Substitutions in a nanobody against a thioredoxin family protein

The target was a thioredoxin family protein from Thermoleophilia bacterium, and the nanobody covered one edge of it: an exposed strand, the helix beside it and a few neighboring loop residues. Every structure here was modelled, and each verdict on binding was a prediction drawn from a score of the modelled interface, not a measurement.

Target sequence: MSHVLVFFHSATCGHSRRMDSVVDHFMRTHRGRLKVAKVELVERSDLAARFNVESGPTLLLLENLQEVARLEGRRTLPDIKEVFEPLLGIEPATASVELAGAC

Starting nanobody sequence: QVQLQESGGGLVQAGGSLRLSCAASGRTISKYAMGWFRQAPGKEREFVAAVSASGGSTYYADSVKGRFTISRDNAKNTVFLQMNSLKPEDTAVYYCAGSRPNVYSIVERLYDYWGKGTQVTVSS

Predicted complex (target, then binder):
């Protein structure tokens, strides 16, 4: 599986700037399981249009170049982890409830 | 309150087609990714298809890819699942689901809104 997290951002948007360090932290936590591409919305409006990204900050997770998850707006590290970690093969919290049965 | 109501299920012969509809009420679905999940007797519920809020991205489970098409009509507040070339293993209760706002995912636990389901039975 090839995973790329695409971070669409705007240099003139404070929300995008504040999310840059959060994205870097997430990347460091998952070194070896994903790559990060940072895309400035005005400079690469072609990519923004291709993925239907109207505003930043926006995070897209691509699996084999296919979008499997998206988060729009400024987000915290816990929010980012909740959405993307299940798709990176990380053991979910559901393993702790196996005595109650499967869902 | 947000309600999702599936329709269009029924009995169909193998090789046949059905079109499922999911009508939403209480809120517009324009900011929500929507998906279809299914559960066969004695099995865990599984992902079938998802469509992003804009409609620009779709994802299908391998077992249905090429046979099923998800679509949405935000003006009608409705999501569809066109099911072609149906097989007996497609027999299940099909659920419409809506994600958290501004989230698109194929992961079931990120869907907060669920319909009651519609039965699809494919006979050989």
């Amino acid at each position: 599986m090839s995973h790329v997290l695409v971070f669409f951002h705007s240099a003139t948007c404070g929300h995008s700037r504040r999310m840059d360090s959060v994205v870097d932290h997430f990347m460091r936590t998952h070194r070896g399981r994903l790559k990060v591409a940072k895309v400035e919305l005005v400079e690469r409006s072609d990519l923004a249009a291709r993925f239907n990204v109207e505003s930043g900050p926006t995070l897209l997770l691509l699996e084999n170049l296919q979008e499997v998850a998206r988060l729009e707006g400024r987000r915290t590290l816990p929010d980012i982890k909740e959405v993307f970690e299940p798709l990176l093969g990380i053991e979910p919290a559901t393993a702790s409830v196996e005595l109650a049965g499967a869902c | 309150q947000v309600q999702l109501q599936e329709s269009g299920g029924g009995l169909v012969q193998a090789g046949g087609s059905l079109r499922l509809s999911c009508a939403a009420s209480g809120r517009t679905i324009s900011k929500y990714a929507m998906g279809w999940f299914r559960q066969a007797p004695g099995k865990e519920r599984e992902f079938v298809a998802a469509v992003s809020a804009s409609g620009g991205s779709t994802y299908y489970a391998d077992s249905v890819k090429g046979r099923f098409t998800i679509s949405r009509d935000n003006a009608k507040n409705t999501v569809f699942l066109q099911m072609n070339s149906l097989k007996p293993e497609d027999t299940a209760v099909y659920y419409c689901a809506g994600s958290r706002p501004n989230v698109y995912s194929i992961v079931e636990r990120l869907y907060d809104y669920w319909g009651k389901g519609t039965q699809v039975t494919v006979s050989s």

Residues were numbered sequentially along each chain, not by an antibody scheme.

The target's strand ran from Gln66 to Glu72 and mixed greasy residues (Val68, Ala69, Leu71) with charged ones (Glu67, Arg70, Glu72). The helix offered Glu82, Val83, Pro86 and Leu87. In the starting design, the binder's third loop (CDR3) lay along the strand: the backbones of Asn102, Tyr104 and Ile106 hydrogen-bonded with those of target Glu72, Arg70 and Val68. Around that spine, binder Arg100 formed a salt bridge with Glu82, while Val103, Ile106, Val107 and Leu110 met greasy parts of the target. The second loop (CDR2) added Ser57, Thr58 and Tyr59 near Gln66, Glu67 and Val68. This design was the first current lead.

1. The first mutant carried isoleucine in place of Ser105, in CDR3. It was far inferior to the current lead by the score, so the starting design stayed in place. Ser105 had sat lightly against target Val68, Ala69 and Leu87. With isoleucine the model no longer settled on a trustworthy placement. Greasy neighbors might have been expected to welcome isoleucine, so its bulk was the likelier problem.

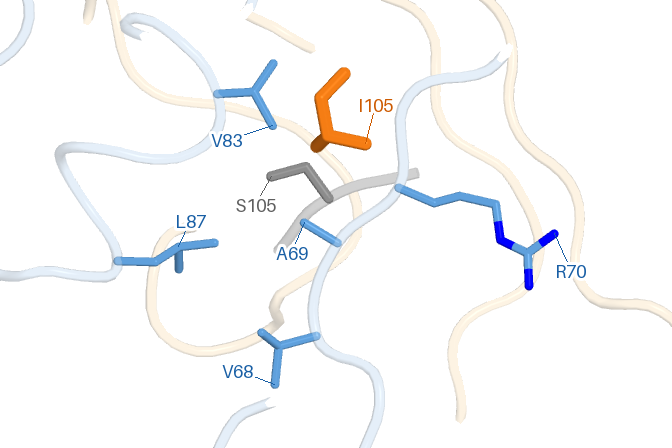
Isoleucine (orange) in place of binder Ser105 (gray), with target Val68, Ala69, Arg70, Val83 and Leu87 in blue. These views use one predicted model apiece and draw its polar contacts as dashes; the text follows the consensus of the predictions, so the two can differ.

2. The next mutant placed arginine at the same position, in place of Ser105. By the score it was far inferior, and the lead was unchanged. The serine's light contacts with Val68, Ala69 and Leu87 gave way to a complex without a reliable predicted placement. Arginine is long and charged, a poor match for a small space beside greasy residues.

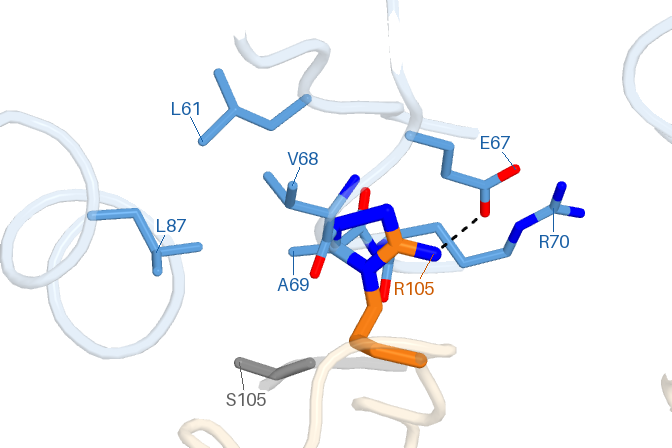
Arginine in place of binder Ser105, with target Leu61, Glu67, Val68, Ala69, Arg70 and Leu87.

3. Here the substitution was arginine in place of Tyr104, at the middle of CDR3. The mutant proved far inferior by the score and was set aside. Tyr104 had lain across target Glu67, Val68, Ala69 and Arg70, with its backbone bonded to that of Arg70. The arginine version had no dependable pose. It gave up the aromatic ring and put a positive charge near Arg70, which probably hurt.

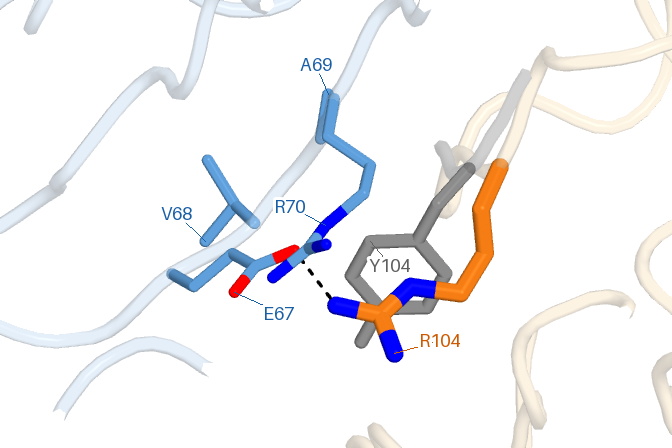
Arginine in place of binder Tyr104, with target Glu67, Val68, Ala69 and Arg70.

4. This mutant combined two substitutions: leucine in place of Ser52, in CDR2, and tryptophan in place of Tyr104. It was superior by the score and became the current lead. Ser52 had made no steady contact; Leu52 rested against target Arg70. Trp104 kept the tyrosine's contacts and backbone bond and added a hydrogen bond to Glu67. Nearby, Ser57 switched its hydrogen bond from Glu67 to Asn52, and Tyr59 left Gln66 and Val68 for Glu67, which it both touched and hydrogen-bonded. Added greasy surface may have helped, but the pair was tested together, so neither substitution could claim the gain.

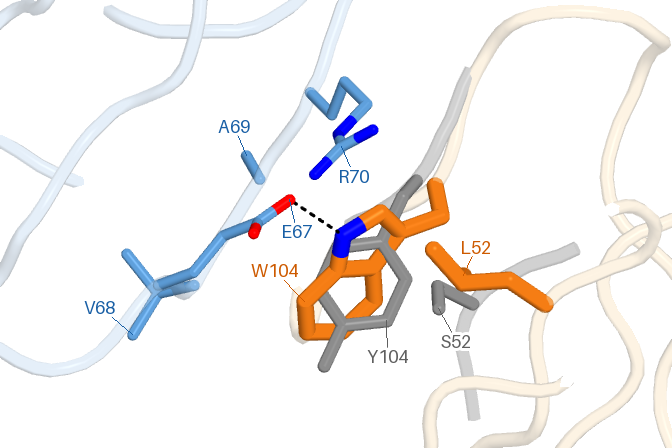
Leucine in place of binder Ser52 and tryptophan in place of Tyr104, with target Glu67, Val68, Ala69 and Arg70.

5. Next came phenylalanine in place of Val103, in CDR3. The mutant was far inferior by the score, and the double mutant remained the lead. Val103 had made only slight contact with target Arg70, Leu71 and Val83, and phenylalanine left the model without a credible placement. Both side chains are greasy, so the larger size of phenylalanine was the more likely cause.

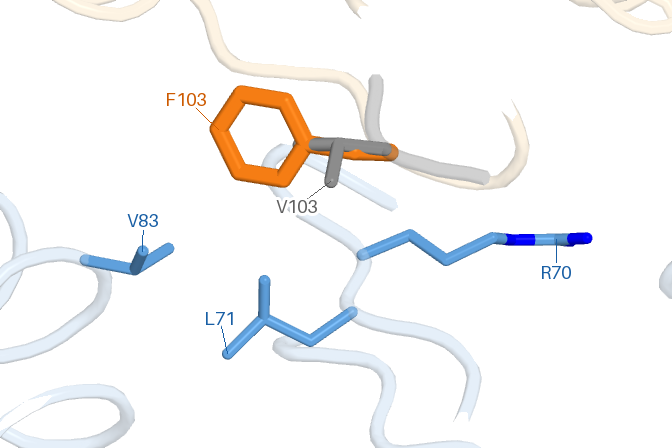
Phenylalanine in place of binder Val103, with target Arg70, Leu71 and Val83.

6. In this mutant phenylalanine stood in place of Trp104. It was level with the current lead by the score and was not carried forward. Phe104 lost the contact and hydrogen bond to target Glu67 but still covered Val68, Ala69 and Arg70 and kept the backbone bond to Arg70. Elsewhere, the backbone of Asn102 gained a hydrogen bond to Arg75, and Val103 moved against Leu71. An aromatic ring seemed to matter more here than the bond to Glu67.

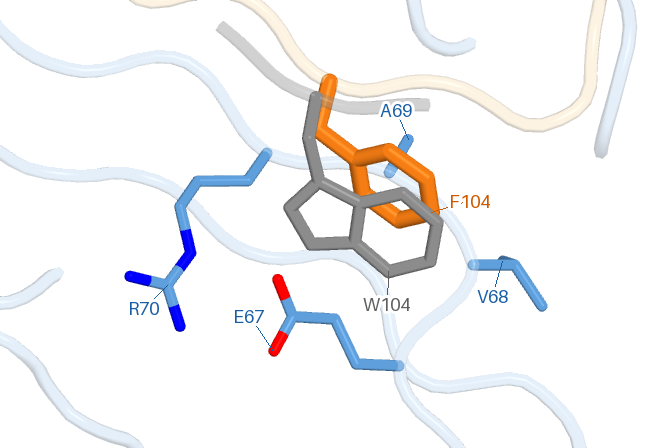
Phenylalanine in place of binder Trp104, with target Glu67, Val68, Ala69 and Arg70.

7. The substitution here was lysine in place of Arg100, near the start of CDR3. The mutant was inferior by the score, and the lead held. Arg100 had formed a salt bridge with target Glu82; Lys100 made no steady contact, although Val103 newly touched Val83. Lysine carries the same positive charge, so charge alone apparently did not suffice, and the lost salt bridge probably accounted for the drop.

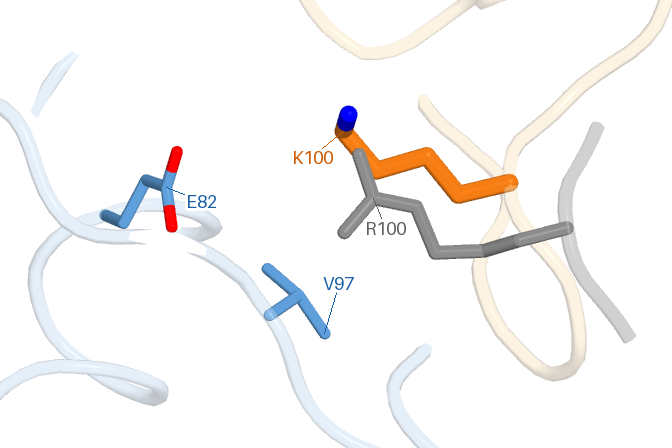
Lysine in place of binder Arg100, with target Glu82 and Val97.

8. Lysine was then tried in place of Pro101, the next residue along. This mutant was far inferior by the score and was dropped. Pro101 had only brushed target Arg75, yet with lysine the complex lost its reliable pose. So slight a contact could not explain so large a fall. Proline's rigidity may have helped hold the loop in shape.

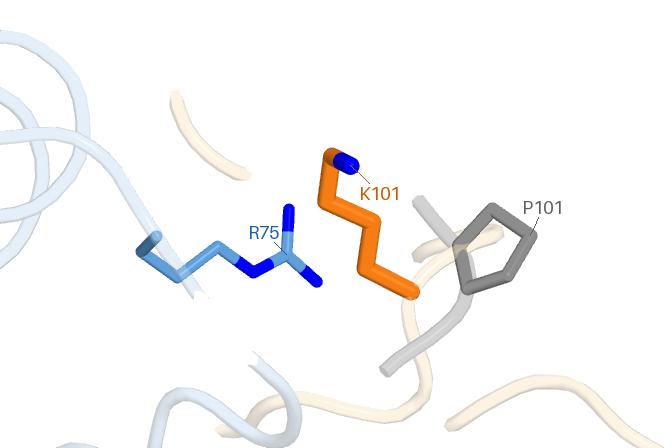
Lysine in place of binder Pro101, with the variant laid onto the earlier design's pose and target Arg75 shown.

9. This mutant had asparagine in place of Ser105. It fell far below the lead by the score, which left the lead as it was. The serine's faint contacts with target Val68, Ala69 and Leu87 were replaced by an unreliable placement. Asparagine is uncharged and only moderately larger than serine, which suggested that there was little room to spare.

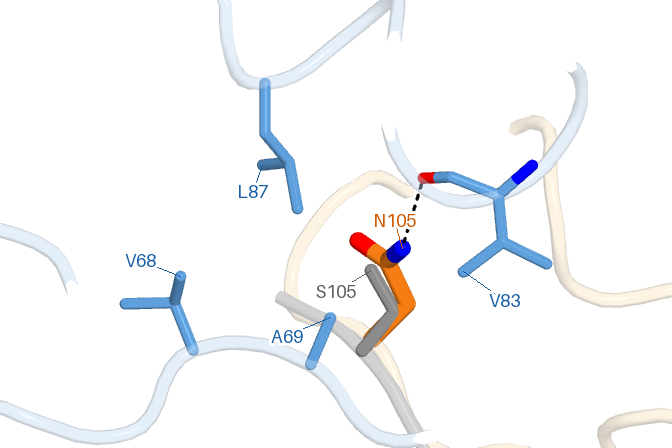
Asparagine in place of binder Ser105, with target Val68, Ala69, Val83 and Leu87.

10. At the neighboring stretch of CDR3, glycine was put in place of Asn102. The mutant was far superior by the score and became the current lead. The listed contact was the same before and after: a backbone-to-backbone hydrogen bond with target Glu72. The contacts therefore did not explain the gain. One possibility is that glycine, the most flexible residue, let the loop follow the strand with less strain.

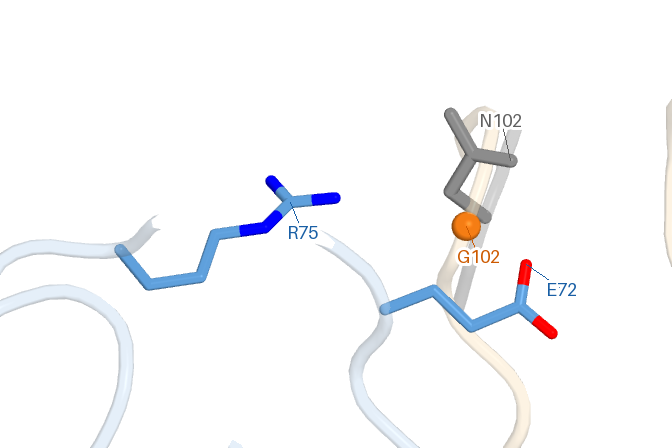
Glycine in place of binder Asn102, with target Glu72 and Arg75.

11. Histidine was next placed at that position, in place of Gly102. The mutant was inferior by the score, so glycine stayed. His102 kept the backbone bond to target Glu72 and added side-chain contact and a further hydrogen bond to the same residue. More contacts thus came with a weaker prediction, perhaps because the flexibility of glycine was worth more.

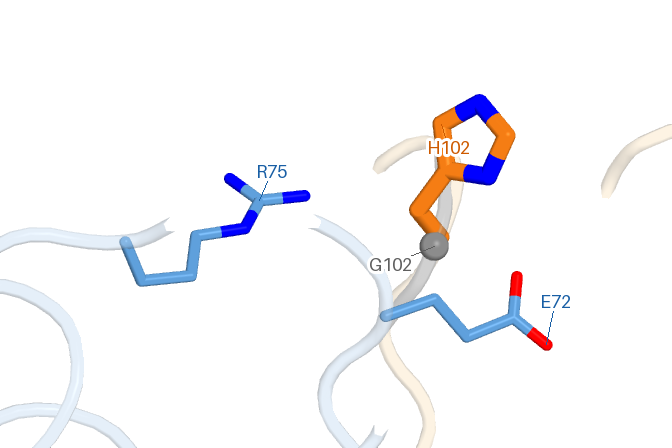
Histidine in place of binder Gly102, with target Glu72 and Arg75.

12. This mutant restored tyrosine in place of Trp104. It scored about the same as the current lead, which was kept. Both side chains touched target Glu67, Val68, Ala69 and Arg70, and both kept the backbone bond to Arg70. Ser54 also gained a hydrogen bond to Glu72, and the backbone of Gly55 one to Glu54. Either aromatic residue appeared to suit this mixed surface.

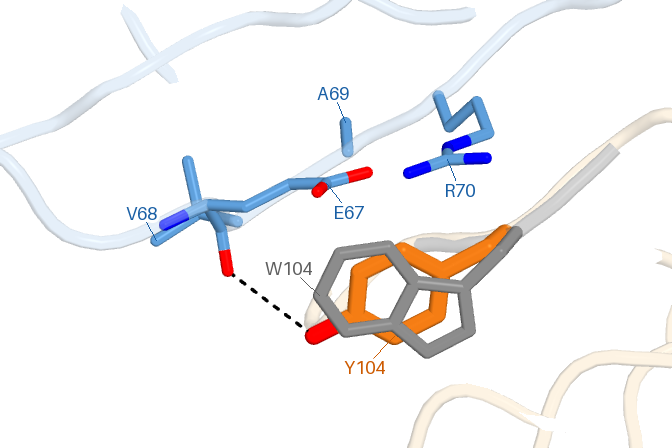
Tyrosine in place of binder Trp104, with target Glu67, Val68, Ala69 and Arg70.

13. Back in CDR2, tryptophan was introduced in place of Ala53. The mutant was superior by the score and became the current lead. Ala53 had made no steady contact, whereas Trp53 lay against target Arg70 and Glu72 and hydrogen-bonded to Glu72. Val103 also came to rest on Leu71, while Lys65 lost a hydrogen bond to Gln66 and Trp104 its contact with Arg70. The broad aromatic side chain, able to form a hydrogen bond as well, probably outweighed those losses.

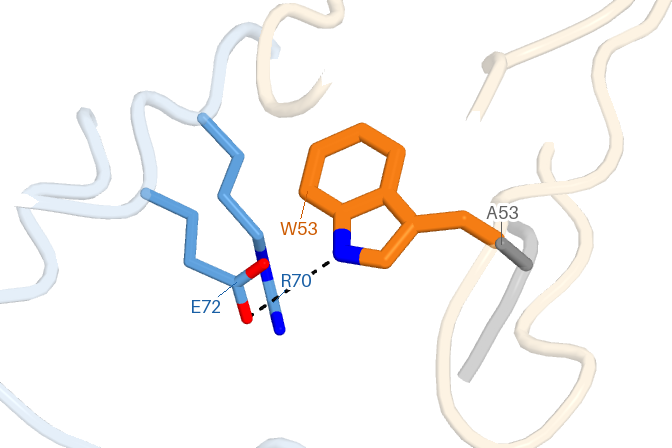
Tryptophan in place of binder Ala53, with target Arg70 and Glu72.

14. The following mutant had asparagine in place of Ser54. It was neither superior nor inferior by the score, and the lead was retained. Ser54 had lightly met target Asn52 and Glu54; the side chain of Asn54 hydrogen-bonded to the backbone of Asn52. One polar contact exchanged for another seemed to bring no net predicted benefit.

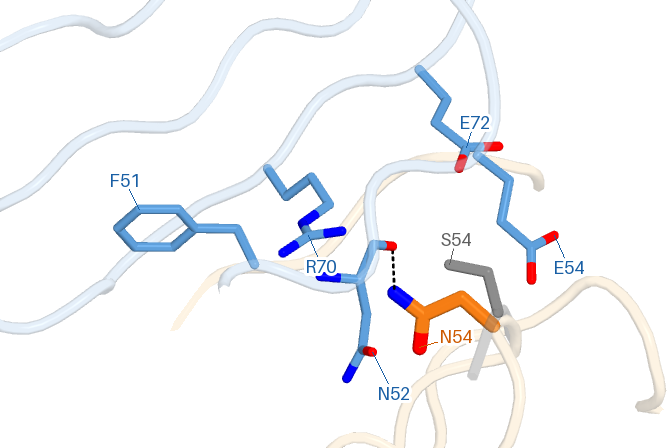
Asparagine in place of binder Ser54, with target Phe51, Asn52, Glu54, Arg70 and Glu72.

15. One residue further on, tyrosine was placed in place of Gly55. By the score the mutant matched the current lead, which was not replaced. Gly55 had only grazed target Glu54, and Tyr55 found no steady partner. A large aromatic side chain with nothing to rest on would be expected to add little.

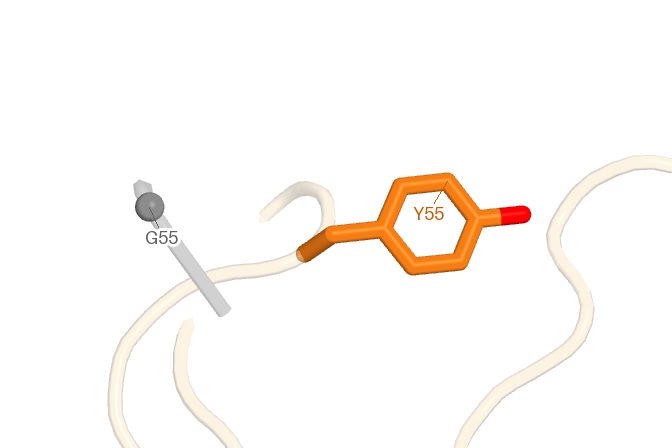
Tyrosine in place of binder Gly55, with the old binder laid onto the new pose and no target residue close enough to draw.

16. This mutant joined two CDR3 substitutions, proline in place of Gly102 and phenylalanine in place of Ser105. It was far inferior by the score and was discarded. Gly102 had held its backbone bond to target Glu72, and Ser105 had lightly touched Val68, Ala69 and Leu87; the double mutant had no trustworthy pose. Rigid proline and bulky phenylalanine could each have done harm, but the test did not separate them.

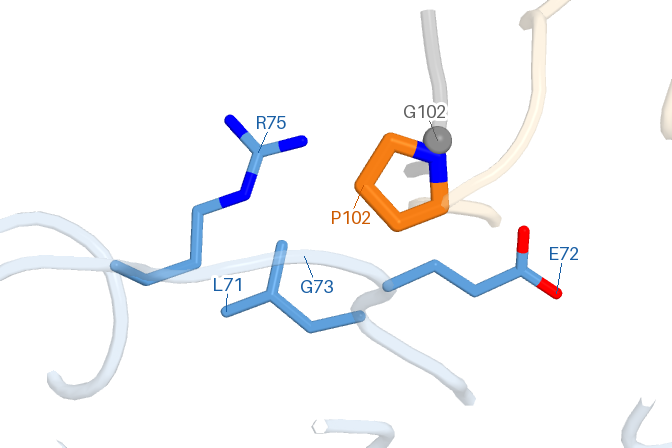
Proline in place of binder Gly102, from the mutant that also carried phenylalanine in place of Ser105, with target Leu71, Glu72, Gly73 and Arg75.

17. Glutamate in place of Ser105 was the next substitution. The mutant was far inferior by the score, and the lead was untouched. The light contacts with target Val68, Ala69 and Leu87 were lost along with any reliable placement. Glutamate is both larger than serine and charged, and either trait could have counted against it beside greasy residues.

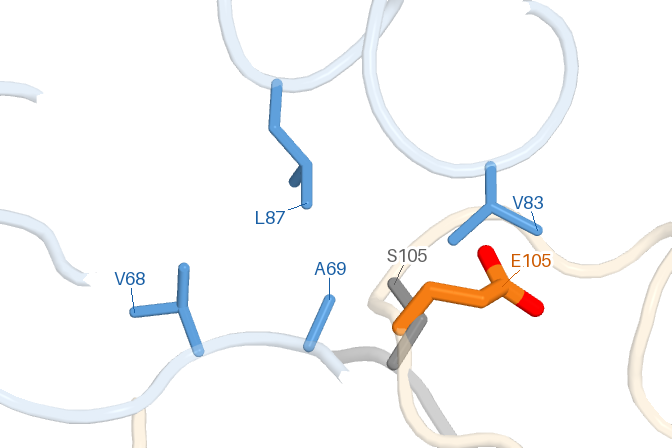
Glutamate in place of binder Ser105, with target Val68, Ala69, Val83 and Leu87.

18. In this mutant methionine stood in place of Pro101. It was far inferior by the score, and the lead did not change. The backbone of Pro101 had by then been hydrogen-bonded to target Arg75, and the methionine version had no dependable placement. Methionine is uncharged, so repulsion from Arg75 could not be the reason; loss of proline's rigidity fitted both failed substitutions at this position.

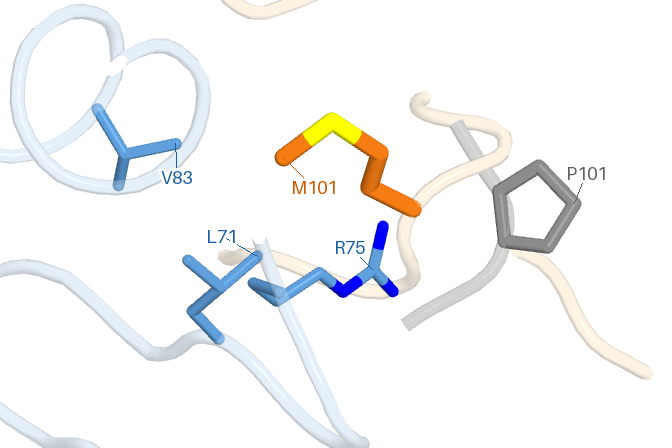
Methionine in place of binder Pro101, with the variant laid onto the earlier design's pose and target Leu71, Arg75 and Val83 shown.

The overall best was the mutant from trial 13, which carried Leu52, Trp53, Gly102 and Trp104. By the score it was far superior to the starting design.

Best nanobody sequence: QVQLQESGGGLVQAGGSLRLSCAASGRTISKYAMGWFRQAPGKEREFVAAVLWSGGSTYYADSVKGRFTISRDNAKNTVFLQMNSLKPEDTAVYYCAGSRPGVWSIVERLYDYWGKGTQVTVSS

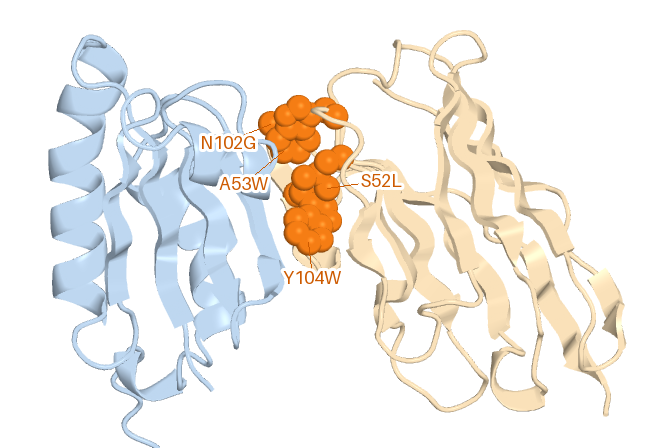
The whole final complex, with the target in pale blue, the binder in pale orange and the side chains that differ from the start as orange spheres.

What the predictions favored was a CDR3 that paired with the target's edge strand through its backbone, with side chains chosen to protect that pairing. Position 102 did best as glycine; asparagine and histidine scored lower, and proline failed only in company with another substitution. Position 104 called for an aromatic ring over Val68 and Ala69: tryptophan, tyrosine and phenylalanine scored alike, while arginine failed. Position 100 favored arginine, which reached Glu82 where lysine did not.

Three positions left little freedom. Ser105 was best left small, since isoleucine, arginine, asparagine and glutamate each failed alone. Pro101 did not tolerate lysine or methionine, and Val103 did not tolerate phenylalanine. Ile106, Val107 and Leu110 supplied greasy contacts to Val68, Val83, Pro86 and Leu87, but they were never varied, so their importance was only inferred.

CDR2 was the place to add surface. Tryptophan at position 53 was favored for its reach to Arg70 and Glu72. Leucine at position 52 may have helped through Arg70, though it was tested only together with Trp104. Positions 54 and 55 accepted change without predicted gain. The broader lesson was to value a side chain for how it fits the strand and the loop, since extra contacts alone, as with His102, did not ensure a better prediction.